The target is a PaaI family thioesterase from Intestinimonas.

Target sequence: MDSCSKPIPIPEGLLLCHDPFALYNHIKITALFDDGSATGELTIRPDSLNPYGIVHGGCLTTLADTVGGWGVYAATKRPCVTASYTLNFLRPAKGNCDQKIFCRAVPEKIGNKLCVYRLIITNESGTELSTGLFTFFLVETPISNPVSIPSEHA

Starting nanobody, numbered sequentially along the chain: QVQLVESGGGSAQPGGSLRLSCAVSGSLSGANAIGWFRQAPGKQRELVARIIRLVDYPNYADSVKGRFTISRDNGWNTVYLQSNSLKPEDSAVYYCNVIGPGPGDDDDYDYWGQGTQVTVSS

Predicted structure:
Amino acid sequence: MDSCSKPIPIPEGLLLCHDPFALYNHIKITALFDDGSATGELTIRPDSLNPYGIVHGGCLTTLADTVGGWGVYAATKRPCVTASYTLNFLRPAKGNCDQKIFCRAVPEKIGNKLCVYRLIITNESGTELSTGLFTFFLVETPISNPVSIPSEHA
Amino acid sequence: QVQLVESGGGSAQPGGSLRLSCAVSGSLSGANAIGWFRQAPGKQRELVARIIRLVDYPNYADSVKGRFTISRDNGWNTVYLQSNSLKPEDSAVYYCNVIGPGPGDDDDYDYWGQGTQVTVSS
Repeated sequence: MDSCSKPIPIPEGLLLCHDPFALYNHIKITALFDDGSATGELTIRPDSLNPYGIVHGGCLTTLADTVGGWGVYAATKRPCVTASYTLNFLRPAKGNCDQKIFCRAVPEKIGNKLCVYRLIITNESGTELSTGLFTFFLVETPISNPVSIPSEHA
Repeated sequence: QVQLVESGGGSAQPGGSLRLSCAVSGSLSGANAIGWFRQAPGKQRELVARIIRLVDYPNYADSVKGRFTISRDNGWNTVYLQSNSLKPEDSAVYYCNVIGPGPGDDDDYDYWGQGTQVTVSS
């Protein structure tokens, strides 16, 4: 991984590039690598926070899910859906707006039908905030872009 | 006990390049982050570039993105800053910074080098 991983381009124009929920949560992908690893970041905003002023666990989960899914794309060039996950919140993510939360997705297993990824989330100082495993199911047909679906037809 | 030694500073023409190095000695094998800050006279110290160990991906200030490249050795004992397309605005003292275990149970302790001057002529 260390000596063999090389950055690859983040594609444009794919359905995966149009992720309204990631945008809503202020998430962007920062790098993809040829070993299937990926990195991303979340910019903390007031709407990222729980009632106690800590970054909501759901926002951190969305960050991990998004970066993990991009890792699967980097490894397989195939779309995926999340099958299951665990995520442990080891330390609170202080709700300092405009600061960033960083995420790395590292493949544990790239299979023919399933990929398992380790997810690591840190603050700007590099303190580990969360860690977990995500299992992604590879799909045969690309998922349609839902923002293009006419509103009157189900 | 922990020491950070910068080298590679000096003078450059606009558009030139310098390569800064920071050697880390002591017991910082568990560092959380390693990077570079800079401080121009009369200004606050600012982040230039940083690598977080667990993410192992560089982060850059907007002002240097695309021009500067941070890298590290496999052992995390040396961090480098390749500074290209230098501008007079890049003139500052550049400090190596490590965040890691400090005295007691402080996991976010900042270690600083003595700094190395970079001067880009106008």

All structures and binding effects here are computed by a model rather than measured.

What does N32→H do in the nanobody's CDR1? It is predicted to impair binding severely. N32 rests against G126 in a target loop, whereas the histidine mutant has no reliable docked position. A rigid ring may fit poorly so close to the loop's backbone.

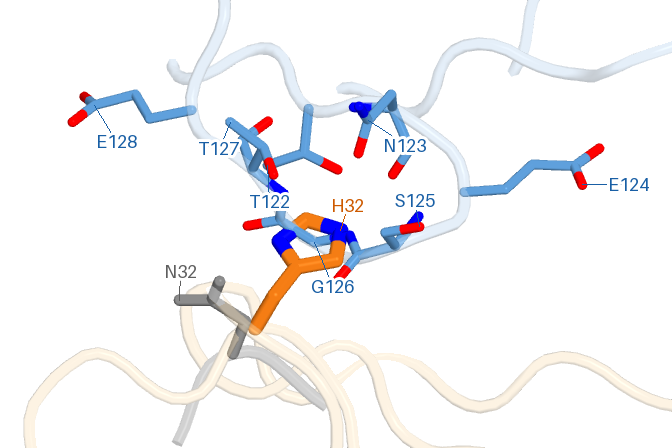
N32→H laid onto the earlier pose near target S125, G126 and T127, with the old side chain gray, the new one orange and target residues blue. Only one of the repeated predictions is pictured each time, with dashes for its possible hydrogen bonds; the description keeps to bonds found in a majority of the models.

How about N32→K together with L54→R in CDR2? The pair is computed to be highly unfavorable. Binder L54 lies against the target's I120, T122 and E128, and N32 against G126. With both made positively charged, the model cannot place the nanobody with confidence, and either substitution could be responsible.

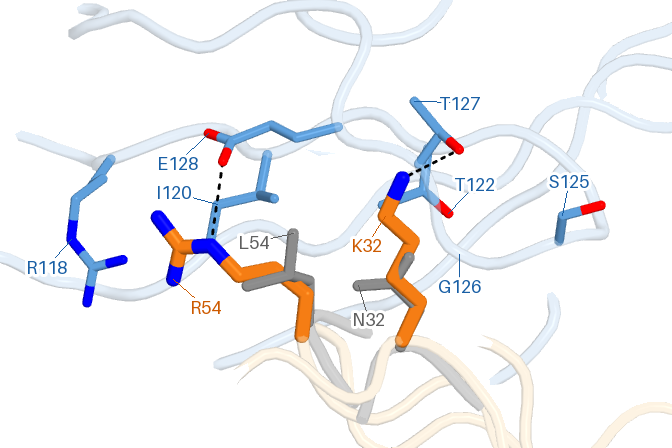
N32→K and L54→R, with target I120, T122, G126 and E128.

What happens when N32→T is paired with I99→Q in CDR3? This mutant is much less likely to bind, by the model. The binder's N32 and I99 touch neighboring target residues, G126 and S125. Branching the first and making the second polar may disturb the fit around that loop, though no dependable complex emerges to show how.

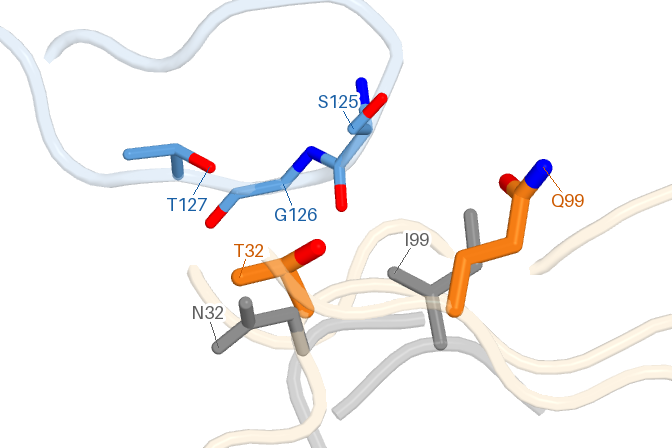
N32→T and I99→Q laid onto the earlier pose, beside target S125, G126 and T127.

And N32→R by itself? It is predicted to improve binding, and this mutant becomes the baseline. Arginine sits against the target's G126 just as asparagine does, so the contacts don't explain the gain. Its long, flexible side chain may suit a loop flanked by the acidic target residues E124 and E128.

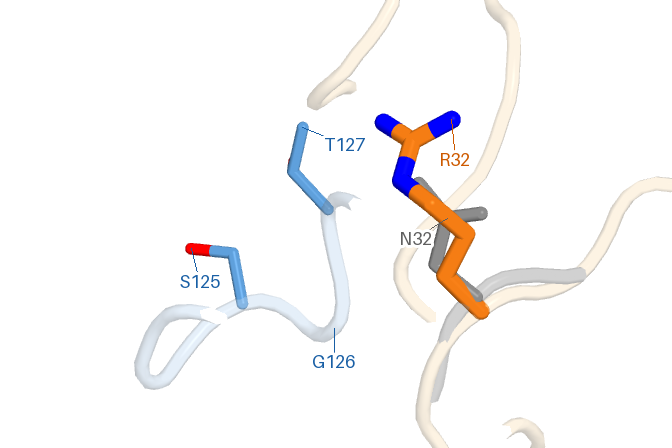
N32→R next to target S125, G126 and T127.

How does the new baseline respond to I52→P and I99→T? Predicted binding falls sharply. I52, in CDR2, contacts the target's F102, T122, E124 and G126, while binder I99 touches S125. The mutant's placement is uncertain. Proline could distort CDR2 and threonine offers less nonpolar surface, but their effects can't be separated.

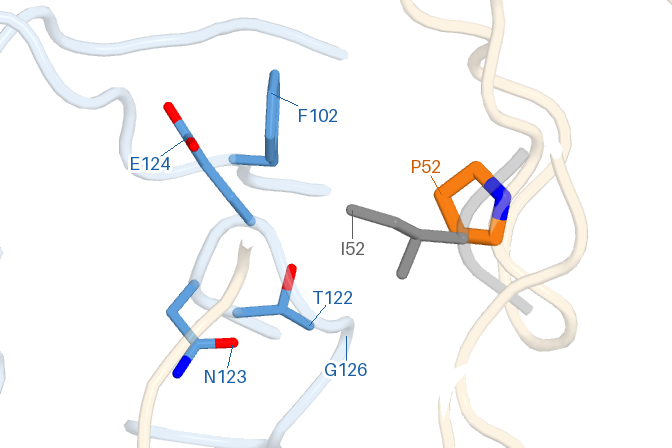
I52→P laid onto the earlier pose, among target F102, T122, E124 and G126.

What does L54→R do alone? It is computed to be strongly unfavorable. Leucine covers target I120, T122 and E128, and although arginine could in principle pair with that glutamate, the model finds no convincing arrangement. With these neighboring binder residues, it apparently cannot stand in for leucine's compact packing.

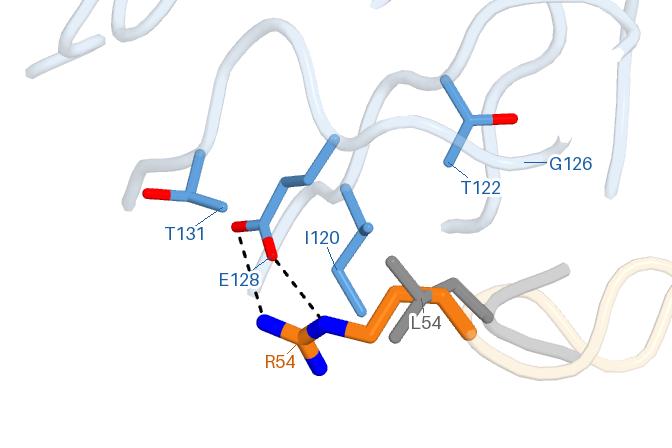
L54→R, with target I120, T122 and E128.

What comes of R32→K combined with V55→I in CDR2? The mutant is more likely to bind, by the model, and both substitutions enter the baseline. Lysine keeps the contact with target G126 and adds a hydrogen bond to T127. Where valine touches the target's T39 and T122, isoleucine lies against F102, R104, I120 and T122, with a backbone hydrogen bond to R104.

Nearby, binder Y57 picks up target F102 and a hydrogen bond to E41, giving up its bond to the T30 backbone. Binder I52 loses touch with E124, and L54 with T122. The larger side chain at 55 plausibly covers the target's strands better, but the credit belongs to the pair.

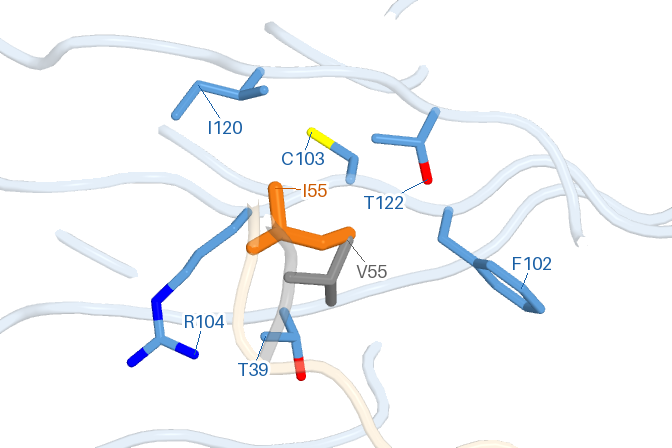
V55→I, with target T39, F102, R104, I120 and T122.

What is the effect of K32→T? It is predicted to impair binding greatly. Threonine still touches target G126, and trades lysine's hydrogen bond to T127 for one to the backbone of S125. Since a hydrogen bond remains, the loss of length or positive charge seems the likelier cause.

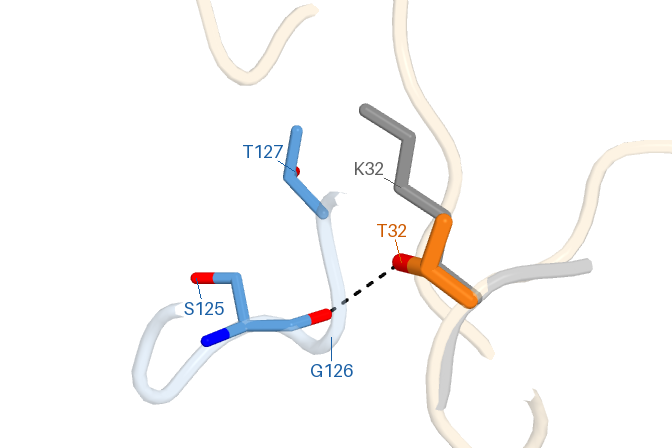
K32→T beside target S125, G126 and T127.

How do K32→P and R50→T fare? Together they are computed to be very unfavorable. Binder K32 bonds to target T127, and R50, in CDR2, reaches the backbone of E124. Both replacements are shorter and uncharged, so the nanobody may lose its hold on this loop from both positions. No trustworthy pose is available to check.

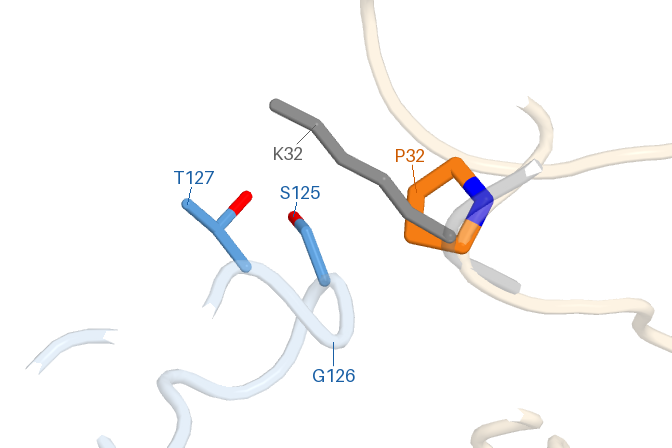
K32→P near target S125, G126 and T127.

What about K32→G with Y57→F? The model rates this mutant far less likely to bind. In the baseline, binder Y57 hydrogen-bonds to target T30 and E41 and leans on T30, T39 and F102. Phenylalanine keeps the ring but lacks the hydroxyl, while glycine removes the side chain that meets G126 and T127. The docking becomes unreliable, and either loss could be the reason.

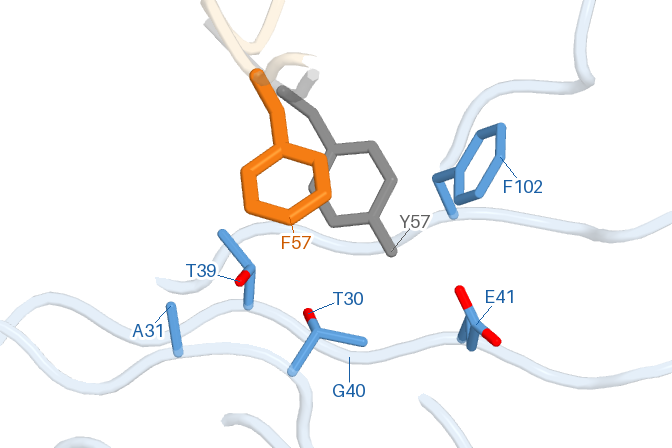
Y57→F, with target T30, T39, E41 and F102.

Where do A33→S, L54→I, I55→F and Y57→D lead? They are predicted to impair binding drastically, leaving no well-defined complex. Binder A33 only grazes target S125, but the other positions form much of CDR2's contact with the strands. Phenylalanine may crowd the space by the target's F102 and R104, and aspartate swaps an aromatic ring for a negative charge near E41. No single substitution can be blamed.

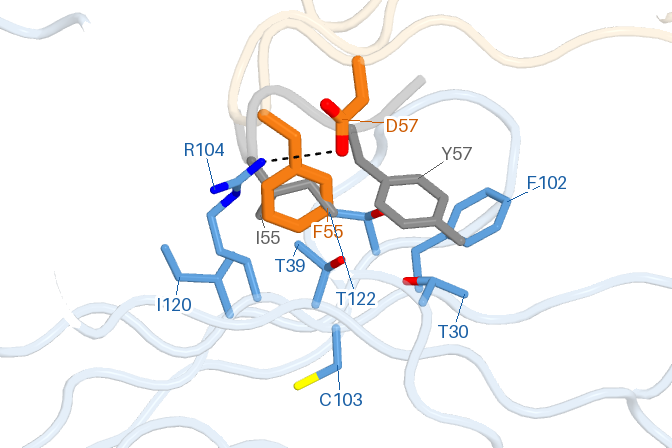
I55→F and Y57→D, with target T30, T39, F102 and R104.

What if A31→M, L54→R, D106→G and Y109→E are made together? The combination is computed to be favorable, and all four join the baseline. Binder R54 keeps leucine's contact with target I120 and forms a salt bridge with E128. Binder positions 31, 106 and 109 have no lasting contact with the target before or after.

The surroundings shift too. Binder I52 regains target E124, and I55 adds T39 and C103 while leaving I120. The hydrogen bonds from K32 to T127 and from Y57 to E41 disappear. The salt bridge is an appealing explanation, yet L54→R alone was strongly unfavorable earlier. Its value probably depends on context, whether K32 and I55 or the accompanying substitutions.

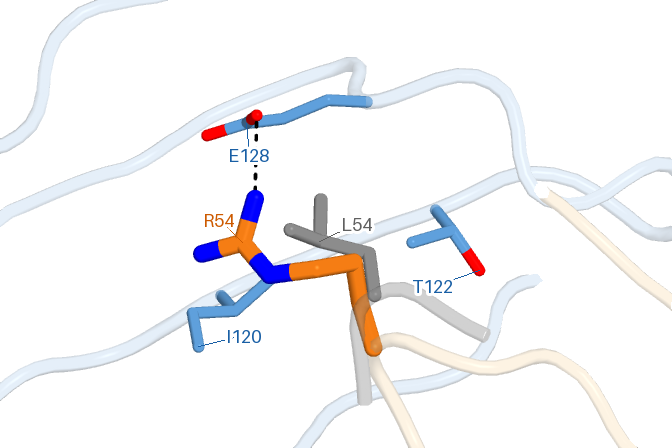
L54→R among target I120, T122 and E128.

How does CDR3 take I99→Y and D108→G? The pair makes binding much less likely, by the model. Binder I99 rests on target S125, and D108 just brushes T127. Tyrosine may be too bulky here and glycine may loosen CDR3, but the mutant's position is too uncertain to tell.

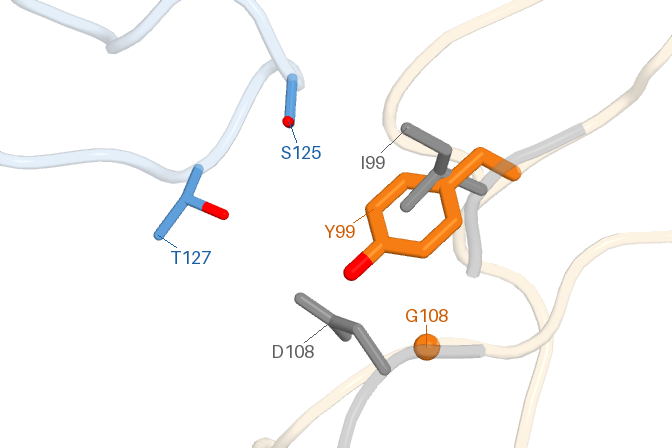
I99→Y and D108→G, with target S125 and T127.

What follows from K32→G, A33→V, I52→L and I55→V? This set is computed to be highly unfavorable, with no credible docking. It removes the lysine at target G126, enlarges the residue beside S125, reshapes the side chain against F102 and E124, and shortens the one against R104. Several look conservative, but together they may spoil a close fit.

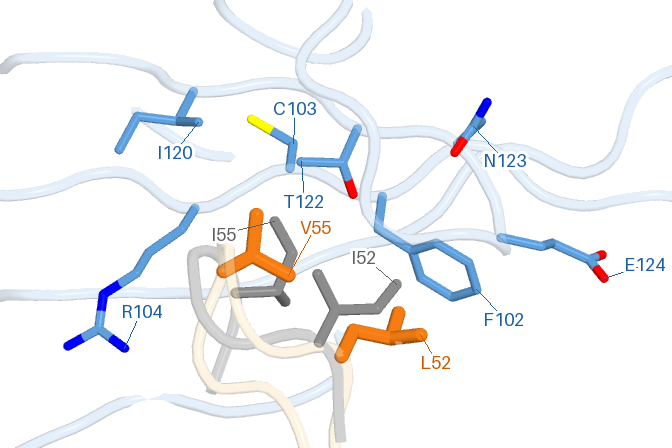
I52→L and I55→V, with target F102, R104, T122 and E124.

And K32→N with I55→V, which restores both starting residues? Predicted binding drops steeply, and the model no longer settles on a pose. In the baseline, K32 touches target G126 and I55 spans T39, F102, C103, R104 and T122. The result fits the idea that binder R54 needs one or both of these residues, though it doesn't say which.

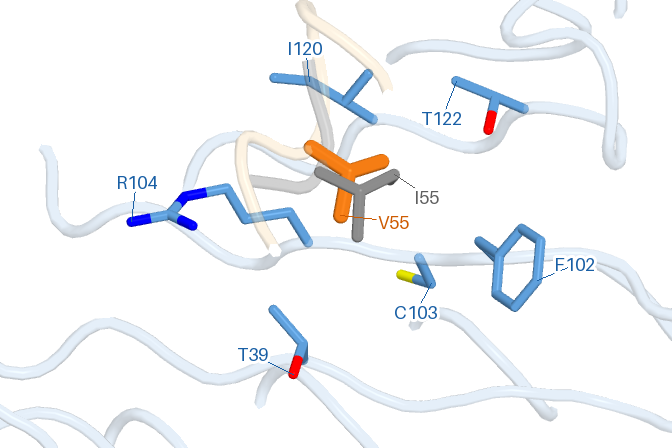
I55→V, with target T39, F102, C103, R104 and T122.

The best design overall is therefore the baseline carrying A31→M, N32→K, L54→R, V55→I, D106→G and Y109→E. It has a confidently modelled interface and is predicted to bind far better than the starting nanobody.

Final sequence: QVQLVESGGGSAQPGGSLRLSCAVSGSLSGMKAIGWFRQAPGKQRELVARIIRRIDYPNYADSVKGRFTISRDNGWNTVYLQSNSLKPEDSAVYYCNVIGPGPGDGDDEDYWGQGTQVTVSS

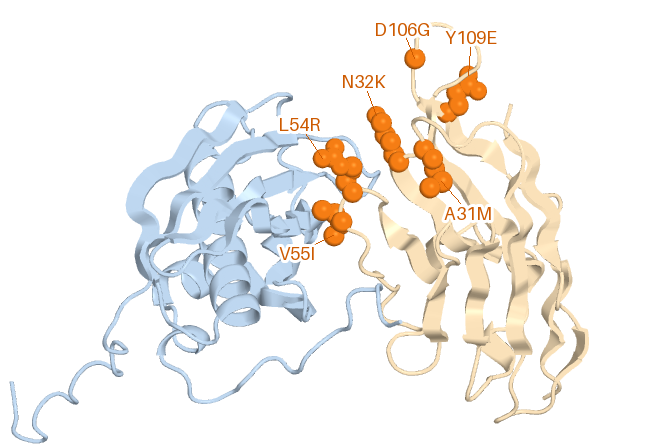
The whole final complex, with the target pale blue, the binder pale orange and side chains that differ from the start as orange spheres.

The predictions favor a binder whose CDR2 covers the target's strands. That means isoleucine at 52 against F102, isoleucine at 55 against F102, R104 and T122, and tyrosine at 57 against T30, A31 and T39, with N59 also touching F102. Arginine at 54 can lie on target I120 and pair with E128, but it is favored only in the final combination.

Along the target's E124 to G126 loop, the model prefers a long, positive side chain at binder position 32, either lysine or arginine. It also retains R50 for its hydrogen bond to the E124 backbone and I99 against S125, although these, like I52 and Y57, were only changed alongside other residues.

The predictions argue against histidine or threonine at 32 and, less conclusively, against proline at the interface, bulky rings at 55 or 99, and removing the hydroxyl or ring at 57. The binder's framework K65 also sits near the target's K100, a possible repulsion that remains untested.